# Tuning a nanobody against a bacterial phosphohydrolase

The starting design was a nanobody seated against the β-sheet of a bacterial phosphohydrolase. All structures and binding effects here were inferred by computation, not observed experimentally.

Target: MKMKVGKTYRVKKEIFNFKKGEILILADKGYQAYYGEYNFVFVNEKKEHQYAVLRDGSDEDMKIYHHLDEYFEEVSTTEV

Starting nanobody: EVQLVESGGGVVQPGGSLRLSCAASGFTSSIRLMYWYRQAAGIERELIASILINGFAFYVDSVKGRFTISRDNSENTMYLQMNSLRAEDTGLYYCTAAEGLRVIRVGGGDDYWGQGTLVTVSS

In silico complex, binder last:
Amino acid sequence: MKMKVGKTYRVKKEIFNFKKGEILILADKGYQAYYGEYNFVFVNEKKEHQYAVLRDGSDEDMKIYHHLDEYFEEVSTTEV
Amino acid sequence: EVQLVESGGGVVQPGGSLRLSCAASGFTSSIRLMYWYRQAAGIERELIASILINGFAFYVDSVKGRFTISRDNSENTMYLQMNSLRAEDTGLYYCTAAEGLRVIRVGGGDDYWGQGTLVTVSS
Repeated sequence: MKMKVGKTYRVKKEIFNFKKGEILILADKGYQAYYGEYNFVFVNEKKEHQYAVLRDGSDEDMKIYHHLDEYFEEVSTTEV
Repeated sequence: EVQLVESGGGVVQPGGSLRLSCAASGFTSSIRLMYWYRQAAGIERELIASILINGFAFYVDSVKGRFTISRDNSENTMYLQMNSLRAEDTGLYYCTAAEGLRVIRVGGGDDYWGQGTLVTVSS
């Protein structure tokens, strides 16, 4: 699963400090090659920005990065 | 003791430019995230830009394309280049920092705030 900037996600399974059911907008993402770090900026329903980093040199982090669909599901772009 | 010192504020006409600096000292571990808030009179503080130690920069939509954040990790100093300034950019600009490792929440604490630097955009 590749997460896309501007899309809204529901947390399927607790990860980082996000609880199951939380609604997050992915505000930005990027890879910093010198550091080997995948960066994510989320905005929650309270408009708080939350940063997460996954390192390509970490087996645990790469398991998360390659299985993001276990943790996040895209909420439909249609308003409900 | 932890200190954050903002500088570079001033009075400028619309369309003008300013460059803010934030010098951090006294932290006991790596500063993972440095970021700028601004606060206009009668409005809650808003995040405007941030930069991770790895150089990843984030901007809110209202400043994207006009502001550029950067940092010098060897000096623990952060900069904000503000171009195409508008009256709505008027406010007190604060820098702050977080030592978090993996997930860093922004907008909740005030443990390491500087005094702020005033930016006034008026004709």

Numbering is sequential along each chain, not an antibody scheme. The binder's CDR2 covered the sheet with Phe56 and Phe58, while its Asn54 hydrogen-bonded to target Gln32, Glu37 and Asn39. CDR3 ran alongside like an extra strand, with Arg102, Ile104 and Val106 making backbone hydrogen bonds to target Val53, Tyr51 and His49, respectively.

## 1. S50R, F58W, I104L

This candidate was predicted to be a far weaker binder than the incumbent, here the starting design. Binder Ser50 had hydrogen-bonded to target Tyr51, which Phe58 and Ile104 also contacted. No reliable pose emerged, but the bulkier arginine and tryptophan may have crowded that tyrosine.

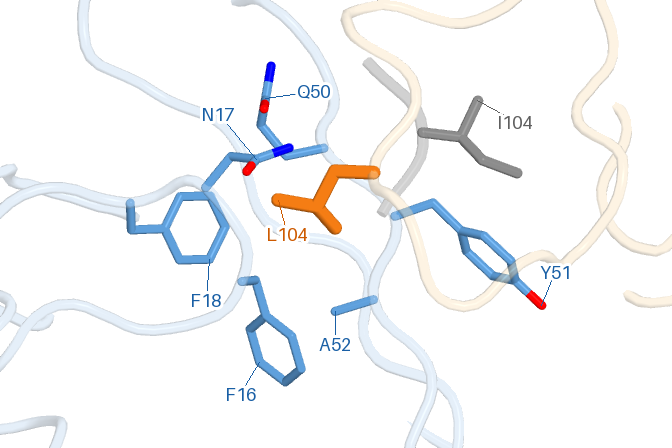
I104L near target Phe16, Tyr51 and Ala52, with the old side chain gray, the new one orange and target residues blue. Each close-up shows one of several predicted models, with close polar atoms joined by dashes; the description keeps to bonds found in a majority of the models.

## 2. L33V, L52I, G55F

Modelling suggested these substitutions might render the binder far less potent than the incumbent. Binder Leu33 and Leu52 had rested on target Tyr51 and Asn39, respectively, and Gly55 had grazed Gln32. The complex was uncertain; perhaps the CDR2 turn needed glycine's backbone freedom.

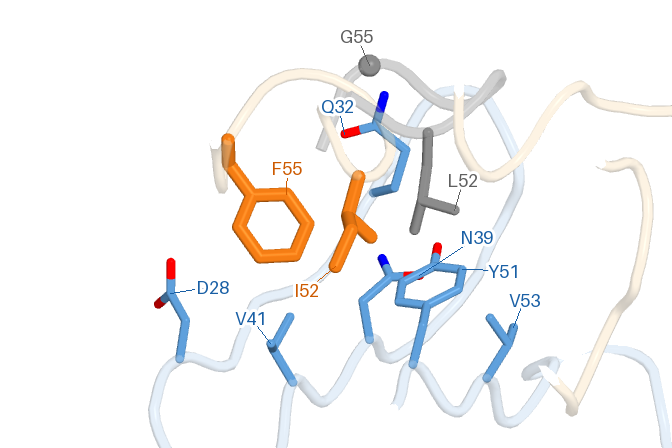
L52I and G55F near target Gln32, Asn39 and Tyr51.

## 3. S50E, I53V

This pair versus the incumbent: far weaker predicted binding. Binder Ile53 had bonded to target Tyr35 through backbone, which valine could in principle preserve. Suspicion therefore fell on replacing the small Ser50 hydroxyl beside target Tyr51, though no dependable structure confirmed it.

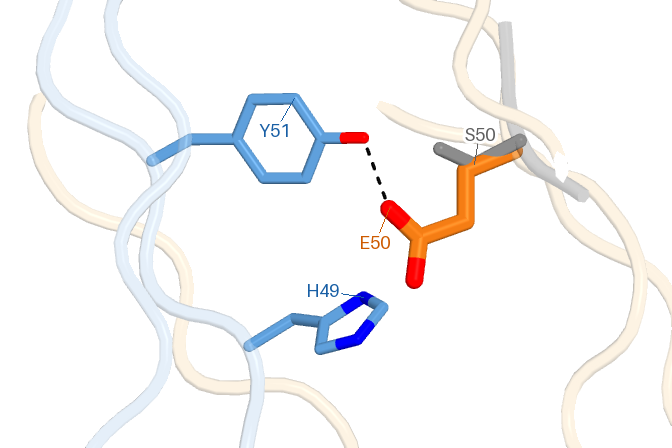
S50E near target His49 and Tyr51.

## 4. R32H, F56R, A57V

With these substitutions, affinity was expected to fall sharply below the incumbent's. Binder Arg32 had formed a salt bridge with target Glu37, and Phe56 had covered a patch including Gly30 and Val41. The candidate could not be placed confidently, but arginine plausibly fitted poorly where a flat ring had lain over glycine.

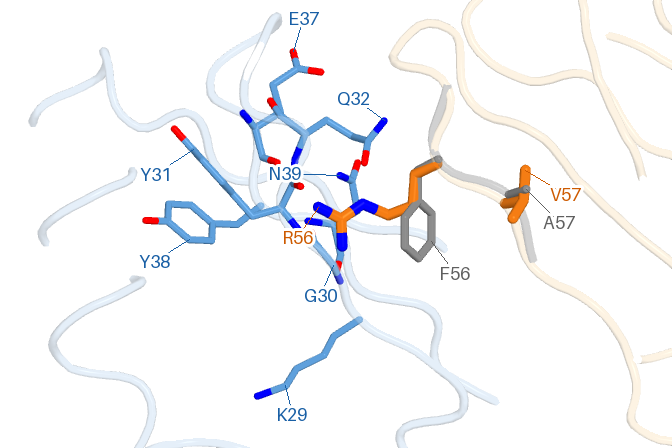
F56R and A57V overlaid on the earlier pose, near target Lys29, Gly30 and Gln32.

## 5. L52Y, F56L, V103Y

This variant was modelled as a much weaker binder than the incumbent. It removed the Phe56 ring and enlarged the binder side chains touching target Asn39 and Phe16. Without a trustworthy pose, lost packing and new crowding were both possible explanations.

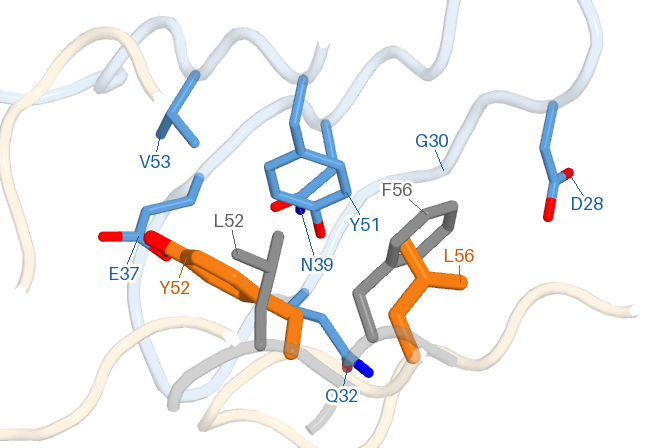
F56L and L52Y near target Gly30, Asn39 and Tyr51.

## 6. F58Y, V103I, R105M

These substitutions were predicted to make the binder more potent than the incumbent. Binder Tyr58 lost contact with target Tyr51 but kept its other packing and added a hydrogen bond to His49. Ile103 reached beyond target Phe16 to Asn17 and Ala52, while Met105 replaced a salt bridge to target Glu48 with packing. Broader nonpolar contact may have helped, and all three were carried forward.

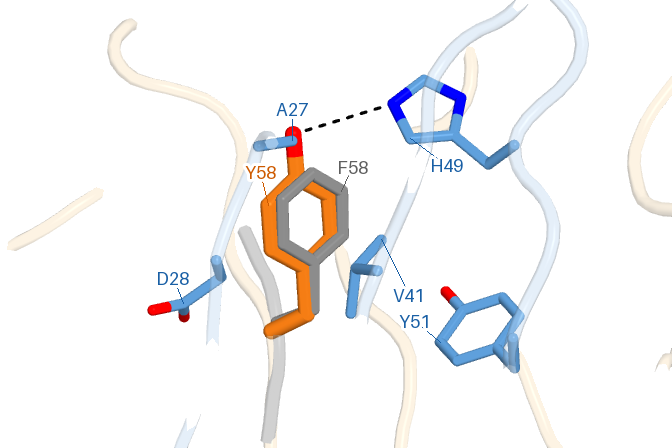
F58Y near target Ala27, Val41 and His49.

## 7. Y35E, G107N

This pair against the incumbent: stronger computed binding. Binder Tyr35 had made no steady contact, whereas Glu35 packed against target Tyr51 and hydrogen-bonded to it, as a carboxylate readily does with a phenol. Asn107 only brushed target Glu48, His49 and Gln50.

CDR3 also adjusted: Ile103 left target Asn17, and Val106 gave up its packing and backbone bond with target His49, which now paired with binder Gly108. Both substitutions were kept, their separate contributions unknown.

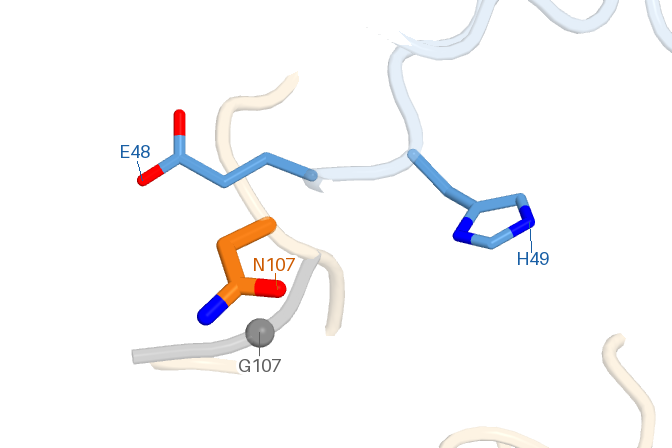
G107N near target Glu48 and His49.

## 8. N54M, G108Q

Given these changes, affinity was expected to drop far below the incumbent's. No convincing pose formed. Methionine could not reproduce binder Asn54's side-chain hydrogen bonds to target Glu37 and Asn39, and Gln108 may have disturbed the backbone pairing with target His49.

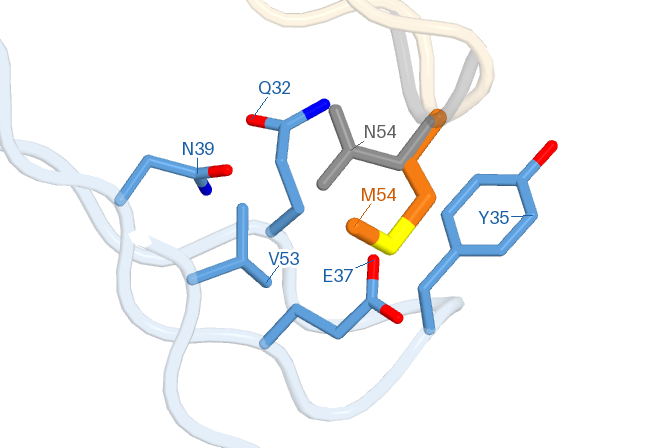
N54M overlaid on the earlier pose, near target Gln32, Glu37 and Asn39.

## 9. L52S, N107H

This candidate was a far weaker binder than the incumbent in the prediction. Serine shortened the binder side chain resting on target Asn39, while histidine put a ring where Asn107 had made only glancing contact. Lost packing was a reasonable guess, but the geometry was unresolved.

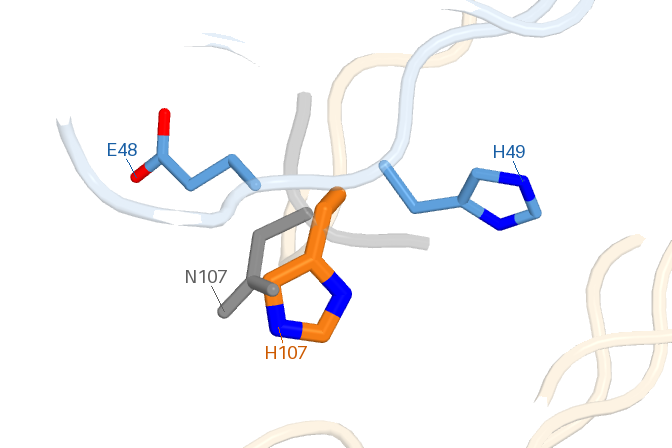
N107H near target Glu48 and His49.

## 10. N54Y, G55H, G108S

Computation suggested this set could leave the binder much less potent than the incumbent. It replaced the hydrogen-bonding Asn54 and the binder glycines beside target Gln32 and His49. No firm pose resulted, possibly because both polar fit and backbone flexibility suffered.

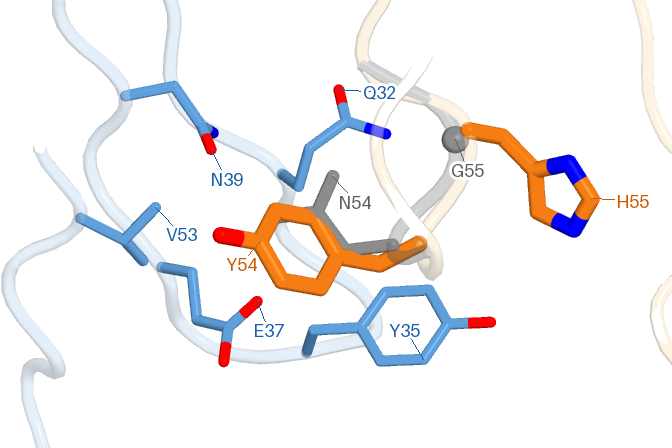
N54Y and G55H overlaid on the earlier pose, near target Gln32, Tyr35 and Glu37.

## 11. L52Y, F56H, M105T

This trio versus the incumbent: much weaker modelled binding. Binder Met105 had only skimmed target Gln50 and Tyr51, making the CDR2 changes likelier culprits. Placement was unreliable, but the smaller, more polar histidine may have covered Phe56's patch poorly.

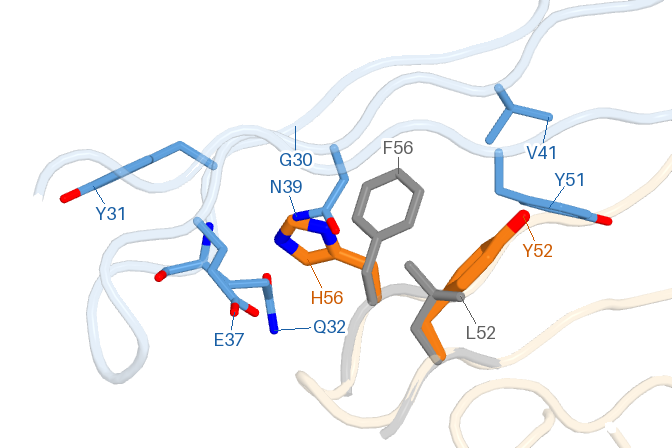
F56H and L52Y overlaid on the earlier pose, near target Gly30, Asn39 and Val41.

## 12. M105Q, N107T

With this pair, affinity was predicted to decrease from the incumbent's. Binder Gln105 lost methionine's light touch on target Gln50 and Tyr51, and Thr107 grazed only His49. Such faint contacts did not fully explain the decline.

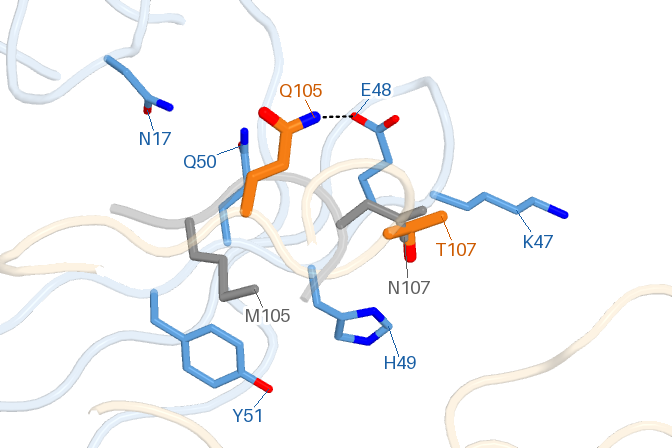
M105Q and N107T near target His49, Gln50 and Tyr51.

## 13. Y58F, A98S, I104S

This variant was predicted to be a stronger binder than the incumbent. Restoring binder Phe58 gave up the hydrogen bond to target His49 but preserved the packing, and Ser98, like alanine, made no steady contact. Ser104 retained isoleucine's contact with target Phe16 and added a backbone bond to Val53.

In this design, binder Met105 nestled among target Phe16, Asn17, Phe18, Gln50 and Ala52, and binder Asn107 hydrogen-bonded to Asn17 and Gln50. The smaller residue at 104 may have let CDR3 settle closer, though it was never tested alone. All three substitutions were carried forward.

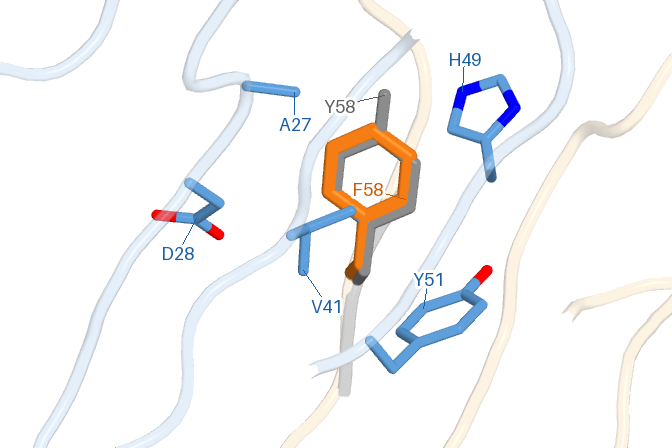
Y58F near target Ala27, Val41 and His49.

## 14. L52Q, N54K, N107H

These changes were computed to render the binder far less potent than the incumbent. Binder Lys54 gained a salt bridge to target Glu37 but lost asparagine's hydrogen bond to Asn39. Gln52 barely reached target Asn39 and Tyr51, and His107 lost the bonds to target Asn17 and Gln50.

The pose shifted, taking binder Phe56 off target Asp28 and Val41, and Ser104 off target Phe16. The salt bridge and extra packing by binder Ile103 apparently could not compensate.

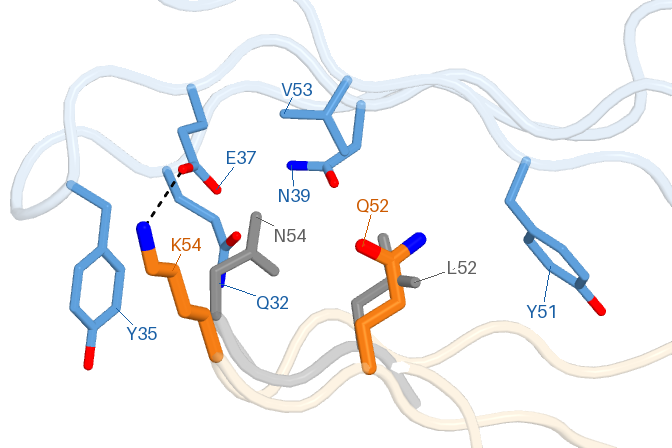
N54K and L52Q near target Glu37, Asn39 and Tyr51.

## 15. N54M, F56Q, M105F

This set against the incumbent: far weaker predicted binding. The binder lost Asn54's amide and Phe56's ring, and gained a rigid aromatic where flexible Met105 had fitted against target Phe16 and Phe18. With no credible pose, any of these could have been responsible.

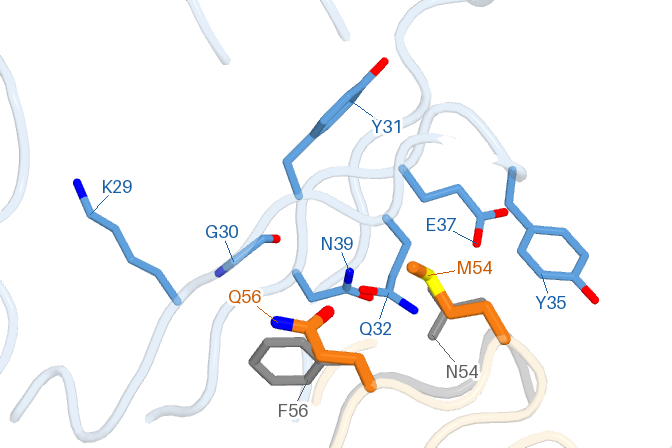
N54M and F56Q overlaid on the earlier pose, near target Gly30, Gln32 and Asn39.

## 16. G55D, F56N, S104V

After these substitutions, expected affinity fell steeply from the incumbent's. The arrangement was uncertain, but binder Asn56 offered little surface to replace phenylalanine's, and branched Val104 may have hindered backbone pairing with target Val53.

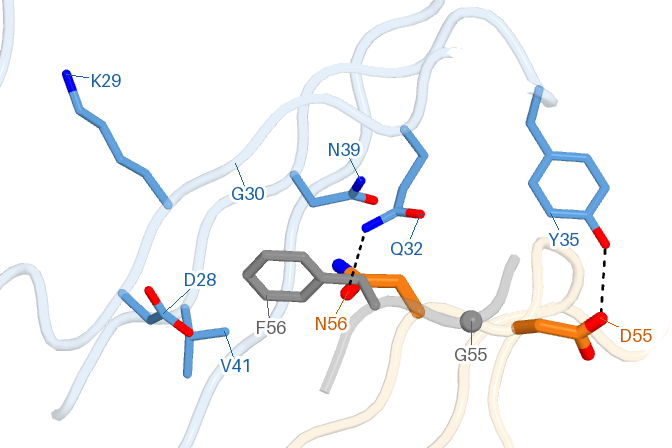
F56N and G55D near target Asp28, Gly30 and Gln32.

## 17. A57V, G108D

This candidate was modelled as a weaker binder than the incumbent. Binder Val57 grazed target Asp28 as alanine had, but Asp108 lost glycine's backbone bond to target His49. Binder Leu52 and Met105 shed some packing, while Glu35 and Ile103 gained some. A loosened CDR3 strand seemed the likeliest cause.

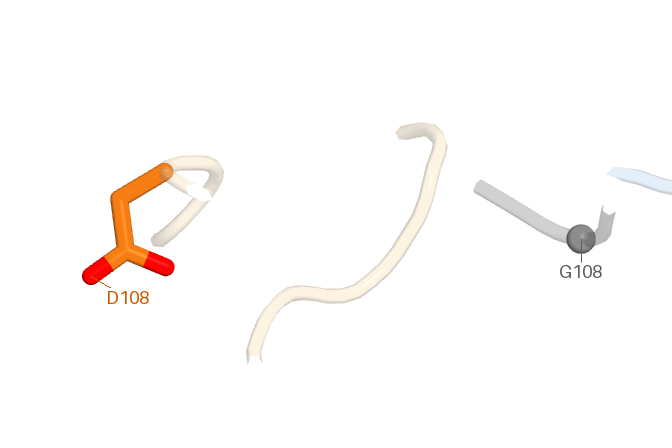
G108D with the old binder overlaid on the new pose and no target residue close enough to draw.

## 18. N54G, G55Y, G108D

Predictions indicated this combination might make the binder far less potent than the incumbent. It removed the binder side chain bonded to target Glu37 and Asn39 and replaced the glycines near Gln32 and His49. No reliable complex was available to separate those effects.

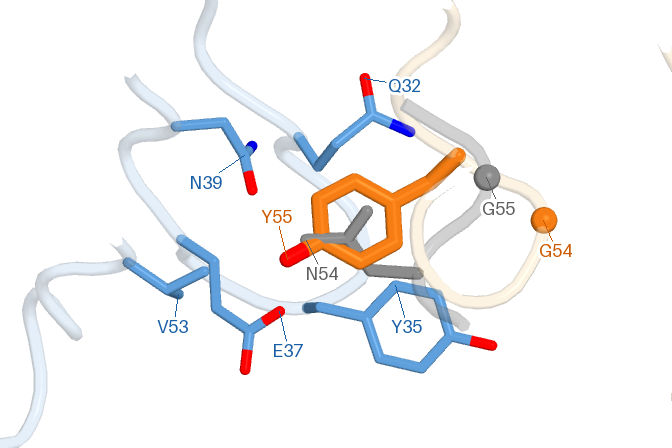
N54G and G55Y overlaid on the earlier pose, near target Gln32, Glu37 and Asn39.

## What this target wants

The best design was candidate 13, predicted to bind far better than the start, with a confidently modelled interface. It carried Y35E, A98S, V103I, I104S, R105M and G107N.

Final nanobody: EVQLVESGGGVVQPGGSLRLSCAASGFTSSIRLMEWYRQAAGIERELIASILINGFAFYVDSVKGRFTISRDNSENTMYLQMNSLRAEDTGLYYCTASEGLRISMVNGGDDYWGQGTLVTVSS

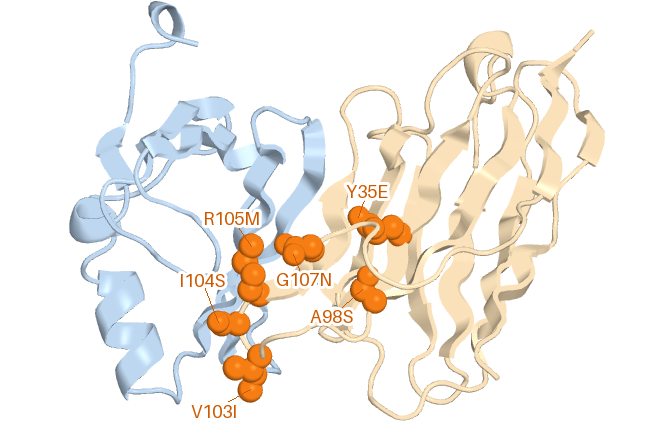
The final complex, with the target pale blue, the binder pale orange and side chains differing from the start as orange spheres.

On the sheet face, the predictions favored the original CDR2: hydrophobic Leu52, the Asn54 amide bridging target Glu37 and Asn39, flexible Gly55, a flat Phe56, and phenylalanine or tyrosine at 58. Around target Tyr51, they favored hydrogen bonds from binder Ser50 and Glu35, with packing from Leu33.

Along the sheet edge, they favored backbone pairing of binder Ser104, Val106 and Gly108 with target Val53, Tyr51 and His49. That went with small side chains at 104 and 108, a pliable Met105 against target Phe16 and Phe18, and a polar Asn107 reaching target Asn17 and Gln50.

The changes to avoid were large charged residues at binder position 50 and replacements of Leu52, Asn54, Gly55, Phe56 or Gly108. Every candidate containing one lost predicted affinity, although substitutions always came in groups, so each individual preference remains an inference.